Reading a minibinder interface, edit by edit

The target is a YbjN domain-containing protein from Aliiroseovarius.

Target sequence: MCAIALAAFTAGGALAQNITAADPQSLMNFFADEGAPAKLDVDNVGDPLIEMKHYGTEFAVYFYGCDDGKSCDAIQFFSGYSTDGKTPIATINVWNRENRYGRAYLTDEGNARVEYDVYTGADGITREDFAEVFEMWLSVMGQFEKHIDW

Starting minibinder sequence: MTDAELAQVLNALFHIVFMGGKASSEELEALINAFASAYQDLESGEDSSDEDISEEERQDRMKFLRNLAKRMLKSGKLPPEVQERIREVFGIQ

Modelled complex:
Amino acid sequence: MCAIALAAFTAGGALAQNITAADPQSLMNFFADEGAPAKLDVDNVGDPLIEMKHYGTEFAVYFYGCDDGKSCDAIQFFSGYSTDGKTPIATINVWNRENRYGRAYLTDEGNARVEYDVYTGADGITREDFAEVFEMWLSVMGQFEKHIDW
Amino acid sequence: MTDAELAQVLNALFHIVFMGGKASSEELEALINAFASAYQDLESGEDSSDEDISEEERQDRMKFLRNLAKRMLKSGKLPPEVQERIREVFGIQ
Repeated sequence: MCAIALAAFTAGGALAQNITAADPQSLMNFFADEGAPAKLDVDNVGDPLIEMKHYGTEFAVYFYGCDDGKSCDAIQFFSGYSTDGKTPIATINVWNRENRYGRAYLTDEGNARVEYDVYTGADGITREDFAEVFEMWLSVMGQFEKHIDW
Repeated sequence: MTDAELAQVLNALFHIVFMGGKASSEELEALINAFASAYQDLESGEDSSDEDISEEERQDRMKFLRNLAKRMLKSGKLPPEVQERIREVFGIQ
């Protein structure tokens, strides 16, 4: 088949699709293969949204850099905690000072949030590298929850 | 072991194996034993989760833990005896 331009790149069954925000199904397939069930939805501005629950912890994956809900180039892992003003801003500042991944803040209502943005571009990230991204996010959530005594 | 307790075990292992965290050999062994026990409980159908879970969720959890075990083995960060135990419990070559 001359239409396949690269000898190392034949019909896609041997090569797993790269993970890209431009194709939300690539993330859905990744999460399913990981044993991390996910639900694909649409947010209130028409961008893709993935909702997840992992060992009792709920979190979301938002999509950014979208053109009319499509061709997105970045994702954001997101977890929110209804701390209701009990987490001091100094605690959040310590988190951000001491941790390279997962930026945190308090809402105006005093609820804690942690977010981890990942640029994928249209070409995406290999599944092997994205598995490490996902493991990093899971670690961030666990460490942040411990940090705020959740 | 509750879901919260297992999550703490998994988070500690992520930190130690993938994020450069430090642990004594005794701490690592205890975490690995807890990790292996959680998988064995899922296999036997005697899961001690603090939630009722469906068979589909049980299979997803087993898949996740087995995938994690494979990645830890590939990391090169585990002592040989720990590697052998993981291979045995999770059925990994």

All structures and effects on binding described here come from computational prediction, not from laboratory measurement.

Does the D60F candidate outperform its parent sequence, the starting design? No, it is predicted to bind far worse. Asp60, in the binder's third helix, rests against Gly35 and Pro37 in a target loop. With phenylalanine there, the binder cannot be placed reliably on the target. The ring may be too bulky for this spot, though there are no trustworthy new contacts to confirm that. Asp60 stays.

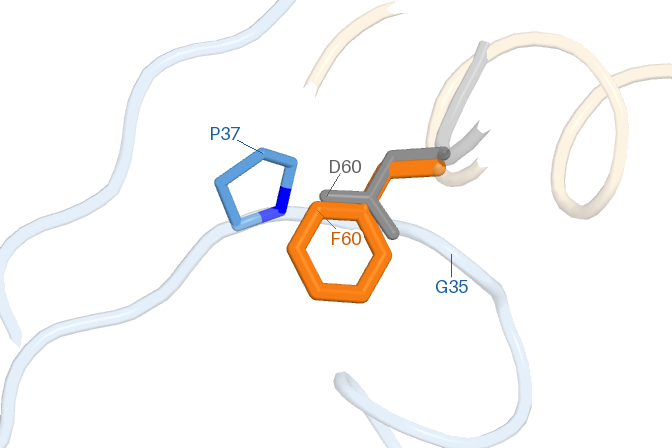
D60F is shown with the old side chain in gray, the new one in orange, and target Gly35 and Pro37 in blue. Here and below, any dashes link polar atoms that lie close in one sampled model; a bond that most other predictions lack is treated as absent in the text.

Suppose you need a binder at least as good as the parent sequence. Does N67R clear that bar? No, its predicted binding falls short. The binder's Asn67, also in the third helix, hydrogen bonds to the backbone of target Asp33. Arginine leaves the modelled arrangement uncertain, so the contacts cannot explain the loss, although its broad charged tip may suit that backbone less well than a small amide. The edit is dropped.

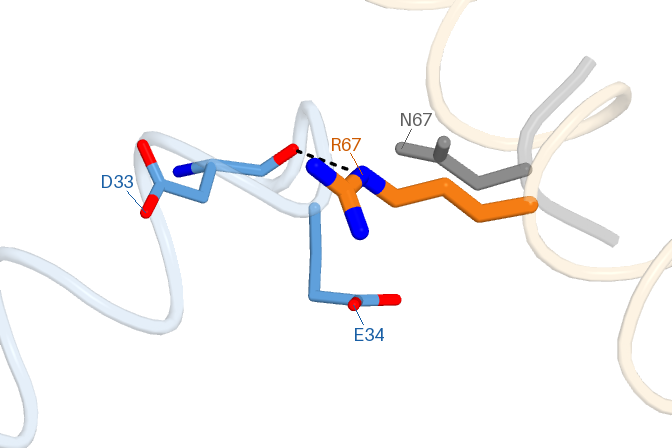
N67R is shown beside target Asp33 and Glu34.

If the K74Q candidate were built, would it beat the parent sequence? Probably not; they are predicted to be even. Lys74, farther along the binder's third helix, only grazes target Glu128, and glutamine makes no lasting contact. Removing the positive charge seems to cost little at so marginal a contact. Lys74 remains.

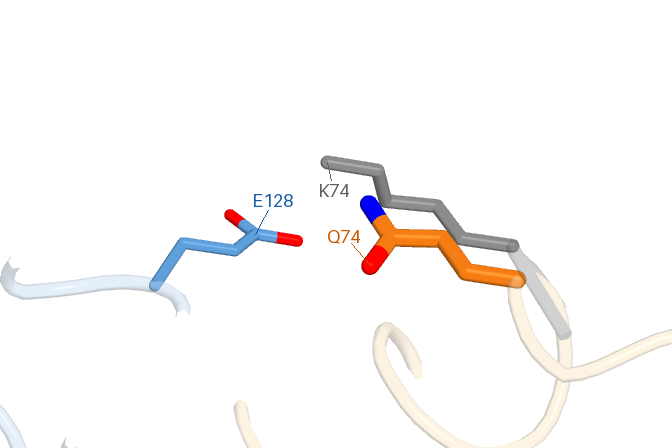
K74Q is shown near target Glu128.

Does the F14Q candidate bind the target better or worse than the parent sequence? Far better, the prediction says. Phe14, in the binder's first helix, lies against Leu138 and Ser139 on a target helix. Glutamine keeps those contacts and adds a hydrogen bond to target Glu135, suggesting that this partly polar surface prefers an amide to a nonpolar ring. Nearby, binder Phe18 gains contact with target Glu132, and binder Met19 with target Tyr101. F14Q joins the parent sequence.

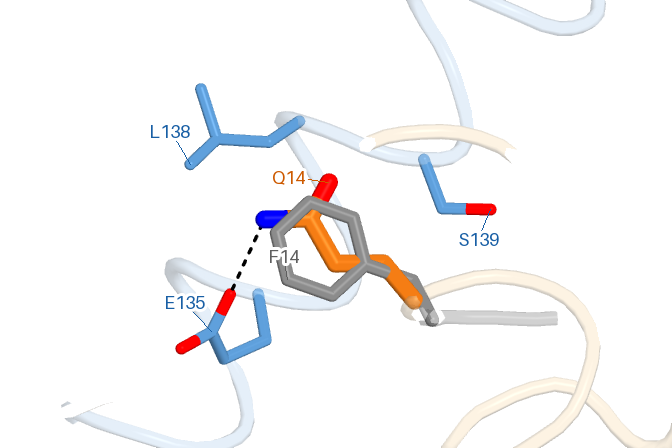
F14Q is shown with target Glu135, Leu138 and Ser139.

Should you expect K63R to leave binding intact, or change it? Expect it to stay intact. Lys63, in the binder's third helix, lies along target Asp33, Glu34 and Gly35 and hydrogen bonds to the backbone of target Ala32. Arginine loses that bond but covers the same stretch, so a long, positive side chain beside these acids may be enough. The parent sequence keeps lysine.

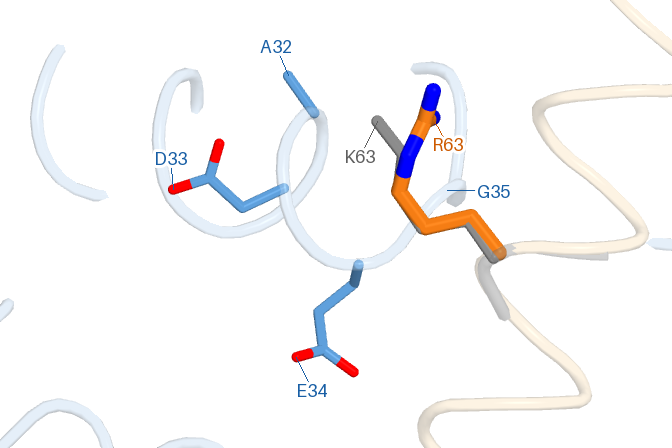
K63R is shown with target Ala32, Asp33, Glu34 and Gly35.

Does the L6H candidate outperform the parent sequence? No, they are predicted to perform alike. Leu6, early in the binder's first helix, leans on the target's loop residue Tyr55, and histidine does the same, although binder Phe64 loses touch with that tyrosine. Either side chain apparently offers the aromatic ring an adequate surface. The edit is not kept.

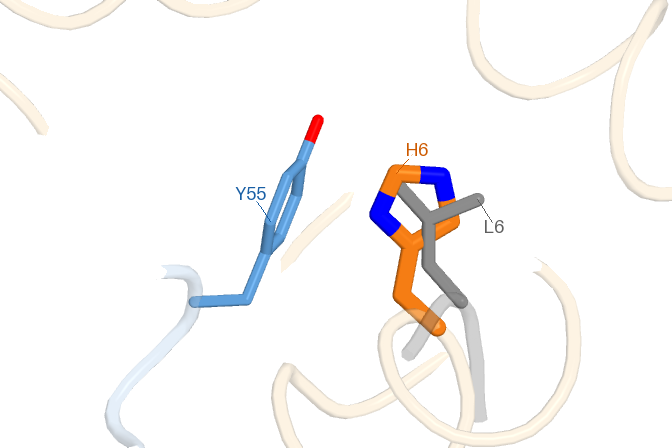
L6H is shown beside target Tyr55.

Is a candidate with both D60A and K74R at least as good as the parent sequence? No, its predicted binding falls far short. Both edits lie in the binder's third helix. Ala60 still meets target Gly35 but loses Pro37, while the salt bridge that Lys74 makes to target Glu128 in this parent fades to a glancing contact with arginine. Binder Phe64 gains contact with target Glu34. Loosening the helix's hold at separate points may explain the drop, but neither edit can be blamed alone. Both are set aside.

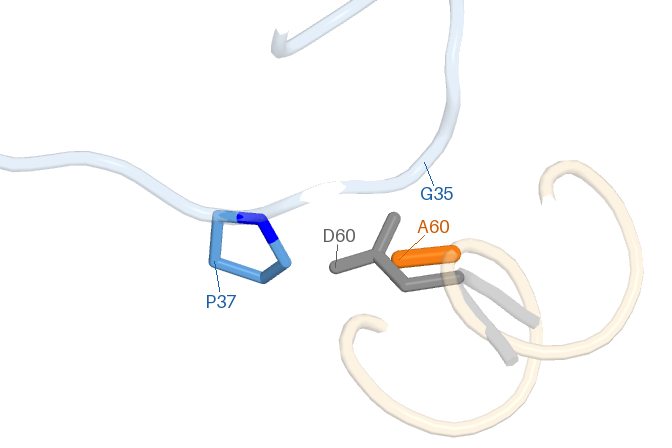
D60A is shown with target Gly35 and Pro37.

Assuming the N11S candidate were built, would it beat the parent sequence? Most likely, yes; its computed binding is better. Asn11, in the binder's first helix, touches target Gly142 and hydrogen bonds to the backbone of target Leu138. Serine stays against Gly142 but bonds instead to the target backbone at Ser139 and Gln143, and to the Gln143 side chain.

Its neighbours gain hydrogen bonds too: binder Gln8 to target Gly142, and binder Gln14 and His15 to target Ser139. Binder Gln14 gives up target Leu138, and binder Lys63 gives up target Asp33. The shorter side chain plausibly lets the two helices settle closer together. N11S is carried forward.

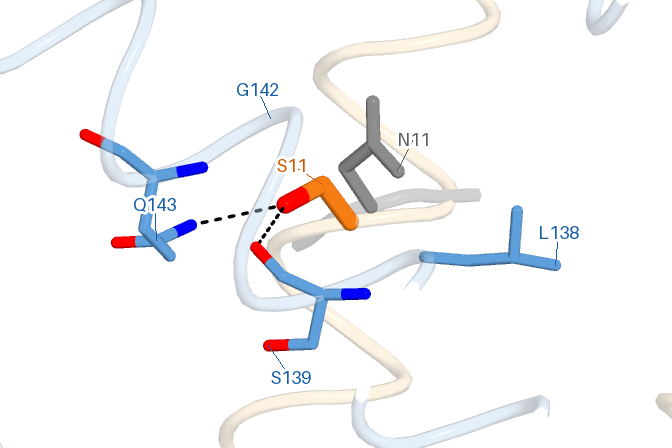
N11S is shown with target Leu138, Ser139, Gly142 and Gln143.

Does the A7F candidate hold the target more or less tightly than the parent sequence does? Neither; their predicted binding is about equal. Ala7, in the binder's first helix, scarcely reaches target Tyr55, whereas phenylalanine spreads across the target's His54, Tyr55, Thr57 and Met141. Meanwhile, binder Ser11 reshuffles its hydrogen bonds, and binder Gln14 loses its bond to the backbone of target Ser139. These shifts may offset the added surface, a reminder that more contact need not mean a better design. Ala7 stays.

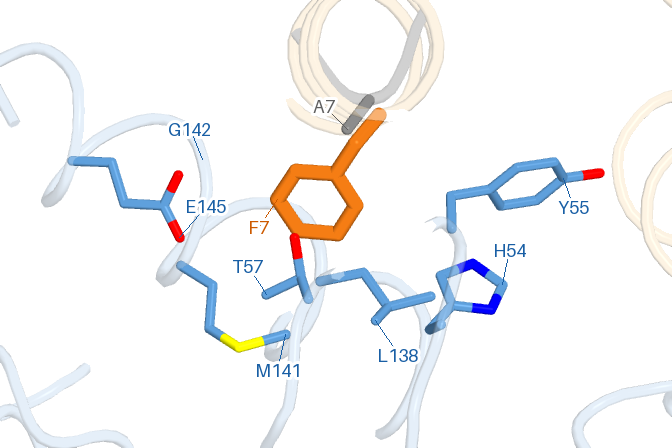
A7F is shown among target residues including His54, Tyr55, Thr57 and Met141.

Should you expect L6V and A12D together to leave binding intact, or change it? Expect a change for the better. Both sit in the binder's first helix. Val6 retains leucine's contact with target Tyr55, though binder Phe64 loses its own. Ala12 only brushes target Gln143, but Asp12 hydrogen bonds to it and forms a salt bridge with target Lys146. Binder Ser11 also adds backbone hydrogen bonds to target Ser139 and Gln143. The new charge pairing is a plausible contributor, but neither edit is tested alone. Both enter the parent sequence.

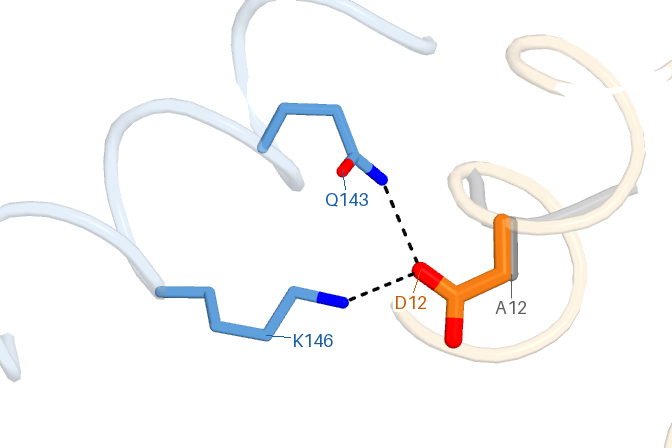
A12D is shown with target Gln143 and Lys146.

Does D60A on its own outperform the updated parent sequence? No, their modelled binding is alike. Here the binder's Ala60 touches both Gly35 and Pro37 in the target loop, just as aspartate does. The negative charge therefore seems dispensable in this background, and the earlier trouble with phenylalanine may reflect size. Asp60 is retained.

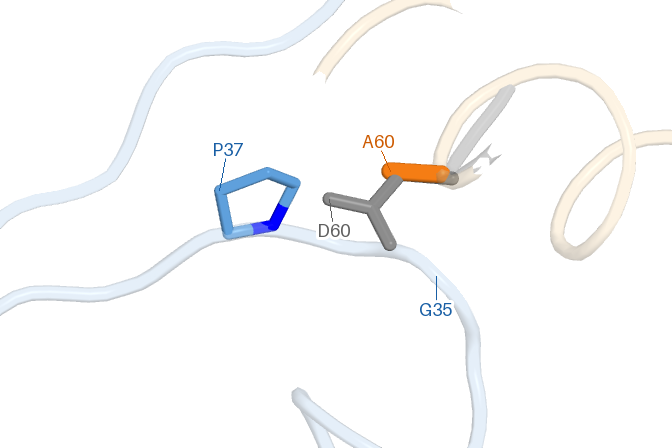
D60A is shown beside target Gly35 and Pro37.

If the bar is binding at least as well as the parent sequence, does K74R alone clear it? Yes, it is predicted to match. The binder's Lys74 forms a salt bridge with target Glu128, while arginine finds no consistent partner, so that bridge appears optional. D60A and K74R are thus each tolerated singly. Their earlier joint loss could reflect either the combination or the older parent, which lacked N11S, L6V and A12D. Lys74 stays.

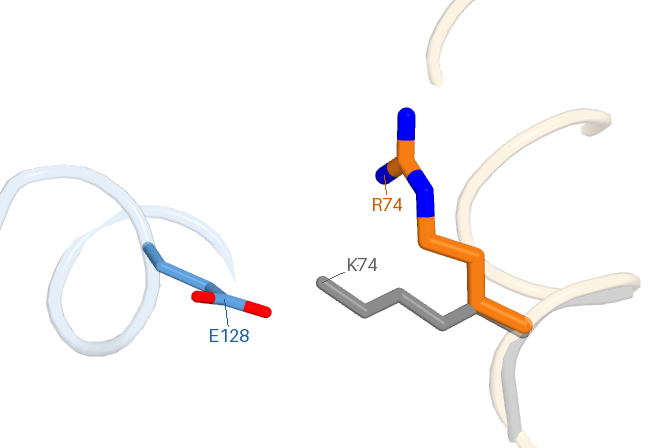
K74R is shown near target Glu128.

Were the M19W candidate built, would it beat the parent sequence? Probably not; it is expected to fall short. Met19, in the loop after the binder's first helix, nestles against target Tyr101 and Met136. Tryptophan keeps Met136 but trades Tyr101 for target Glu132. Binder Gln14, Phe18 and Arg71 lose packing with target Ser139, Glu132 and Ala131, respectively, although binder Phe64 picks up target Glu34. The rigid ring may disturb a fit that flexible methionine allows. The edit is dropped.

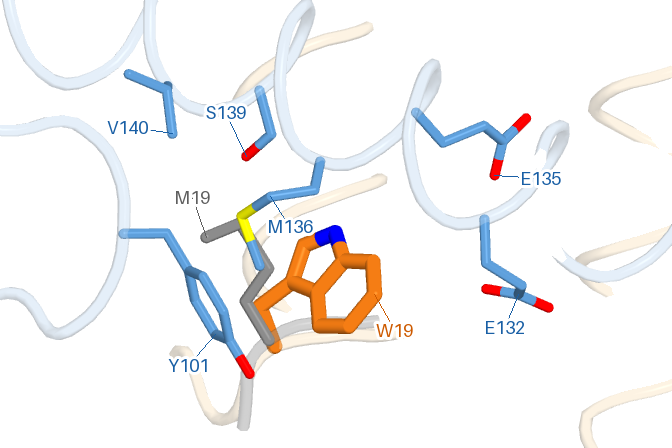
M19W is shown among target residues including Tyr101, Glu132 and Met136.

With Q14H and H15T together, does the candidate bind better or worse than the parent sequence? Worse, by prediction. In the binder's first helix, His14 touches target Glu135, Leu138 and Ser139 but lacks glutamine's hydrogen bonds to Glu135 and the Ser139 backbone. Binder His15 bonds through its backbone to Ser139 and rests on target Gln143; threonine bonds to Ser139 but leaves Gln143. Binder Ser11 also loses a backbone hydrogen bond to Gln143, and binder Met19 parts from target Tyr101. A thinner hydrogen bond network is a reasonable explanation, though the edits' effects cannot be separated. Neither is kept.

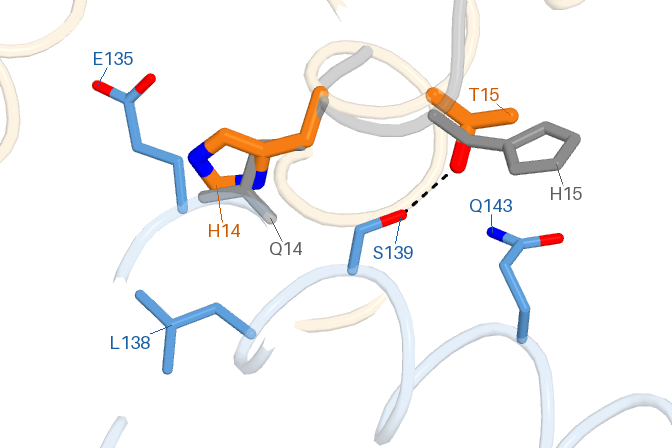
Q14H and H15T are shown with target Glu135, Leu138, Ser139 and Gln143.

Should you expect D12E with N67K to preserve binding, or change it? Predicted binding is preserved. In the binder's first helix, Glu12 keeps aspartate's salt bridge to target Lys146 but loses its hydrogen bond to target Gln143. In the third helix, Lys67 bonds to the backbone of target Asp33, as asparagine does. Binder Ser11 loses a backbone bond to Gln143, and binder Phe64 loses its backbone bond to target Glu34 and its contact with target Gly35. The surviving charge pair and Asp33 bond may be sufficient, though the edits could also offset each other. The parent sequence is unchanged.

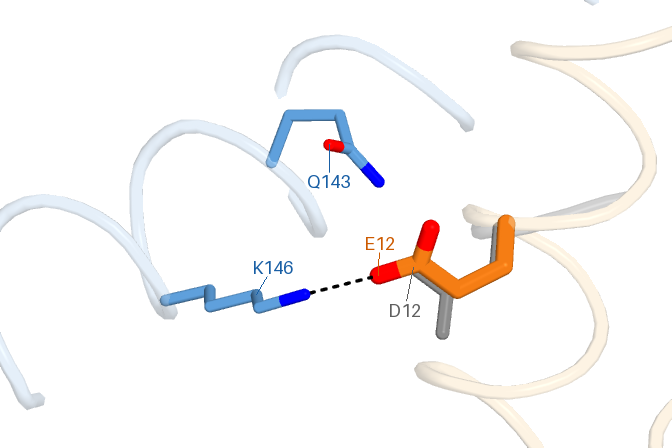
D12E is shown with target Gln143 and Lys146.

The best design overall carries L6V, N11S, A12D and F14Q. It is predicted to bind far better than the starting design, and its interface is modelled with confidence.

Final sequence: MTDAEVAQVLSDLQHIVFMGGKASSEELEALINAFASAYQDLESGEDSSDEDISEEERQDRMKFLRNLAKRMLKSGKLPPEVQERIREVFGIQ

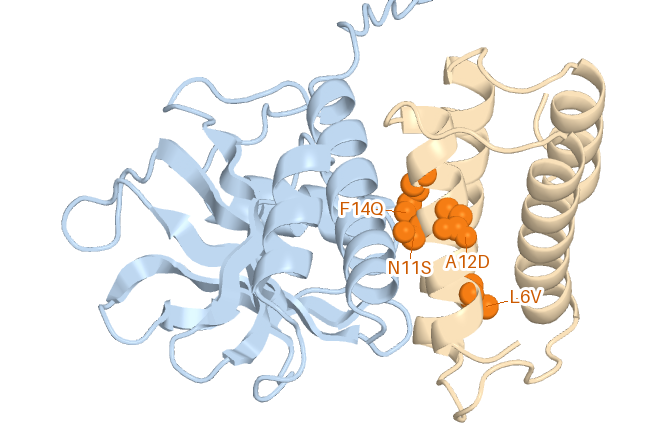
The whole final complex is shown with the target in pale blue, the binder in pale orange, and side chains that differ from the start as orange spheres.

The predictions favor a close, polar fit between the binder's first helix and the target helix spanning Glu135 to Lys146. That means glutamine at binder position 14 to hydrogen bond with target Glu135, and a small serine at 11 beside target Ser139, Gly142 and Gln143. An acid at 12 pairs with target Lys146, though its benefit is seen only alongside L6V. Binder His15, Phe18 and a flexible Met19 extend this surface, while position 6 accepts leucine, histidine or valine against target Tyr55.

On the binder's third helix, the predictions favor a small residue at 60 against target Gly35 and Pro37, and accept lysine or arginine at 63. Asparagine at 67 reaches the target's Asp33 backbone, as does lysine when tested with D12E. Binder Phe64 rests on target His54 and Leu138, and binder Arg71 forms salt bridges with target Glu34 and Glu135, though neither position is varied. Extra bulk at 7 brings no predicted gain, and position 74 tolerates the single edits tried. The edits to avoid are phenylalanine at 60, arginine at 67, tryptophan at 19 and Q14H with H15T, and combining D60A with K74R calls for caution.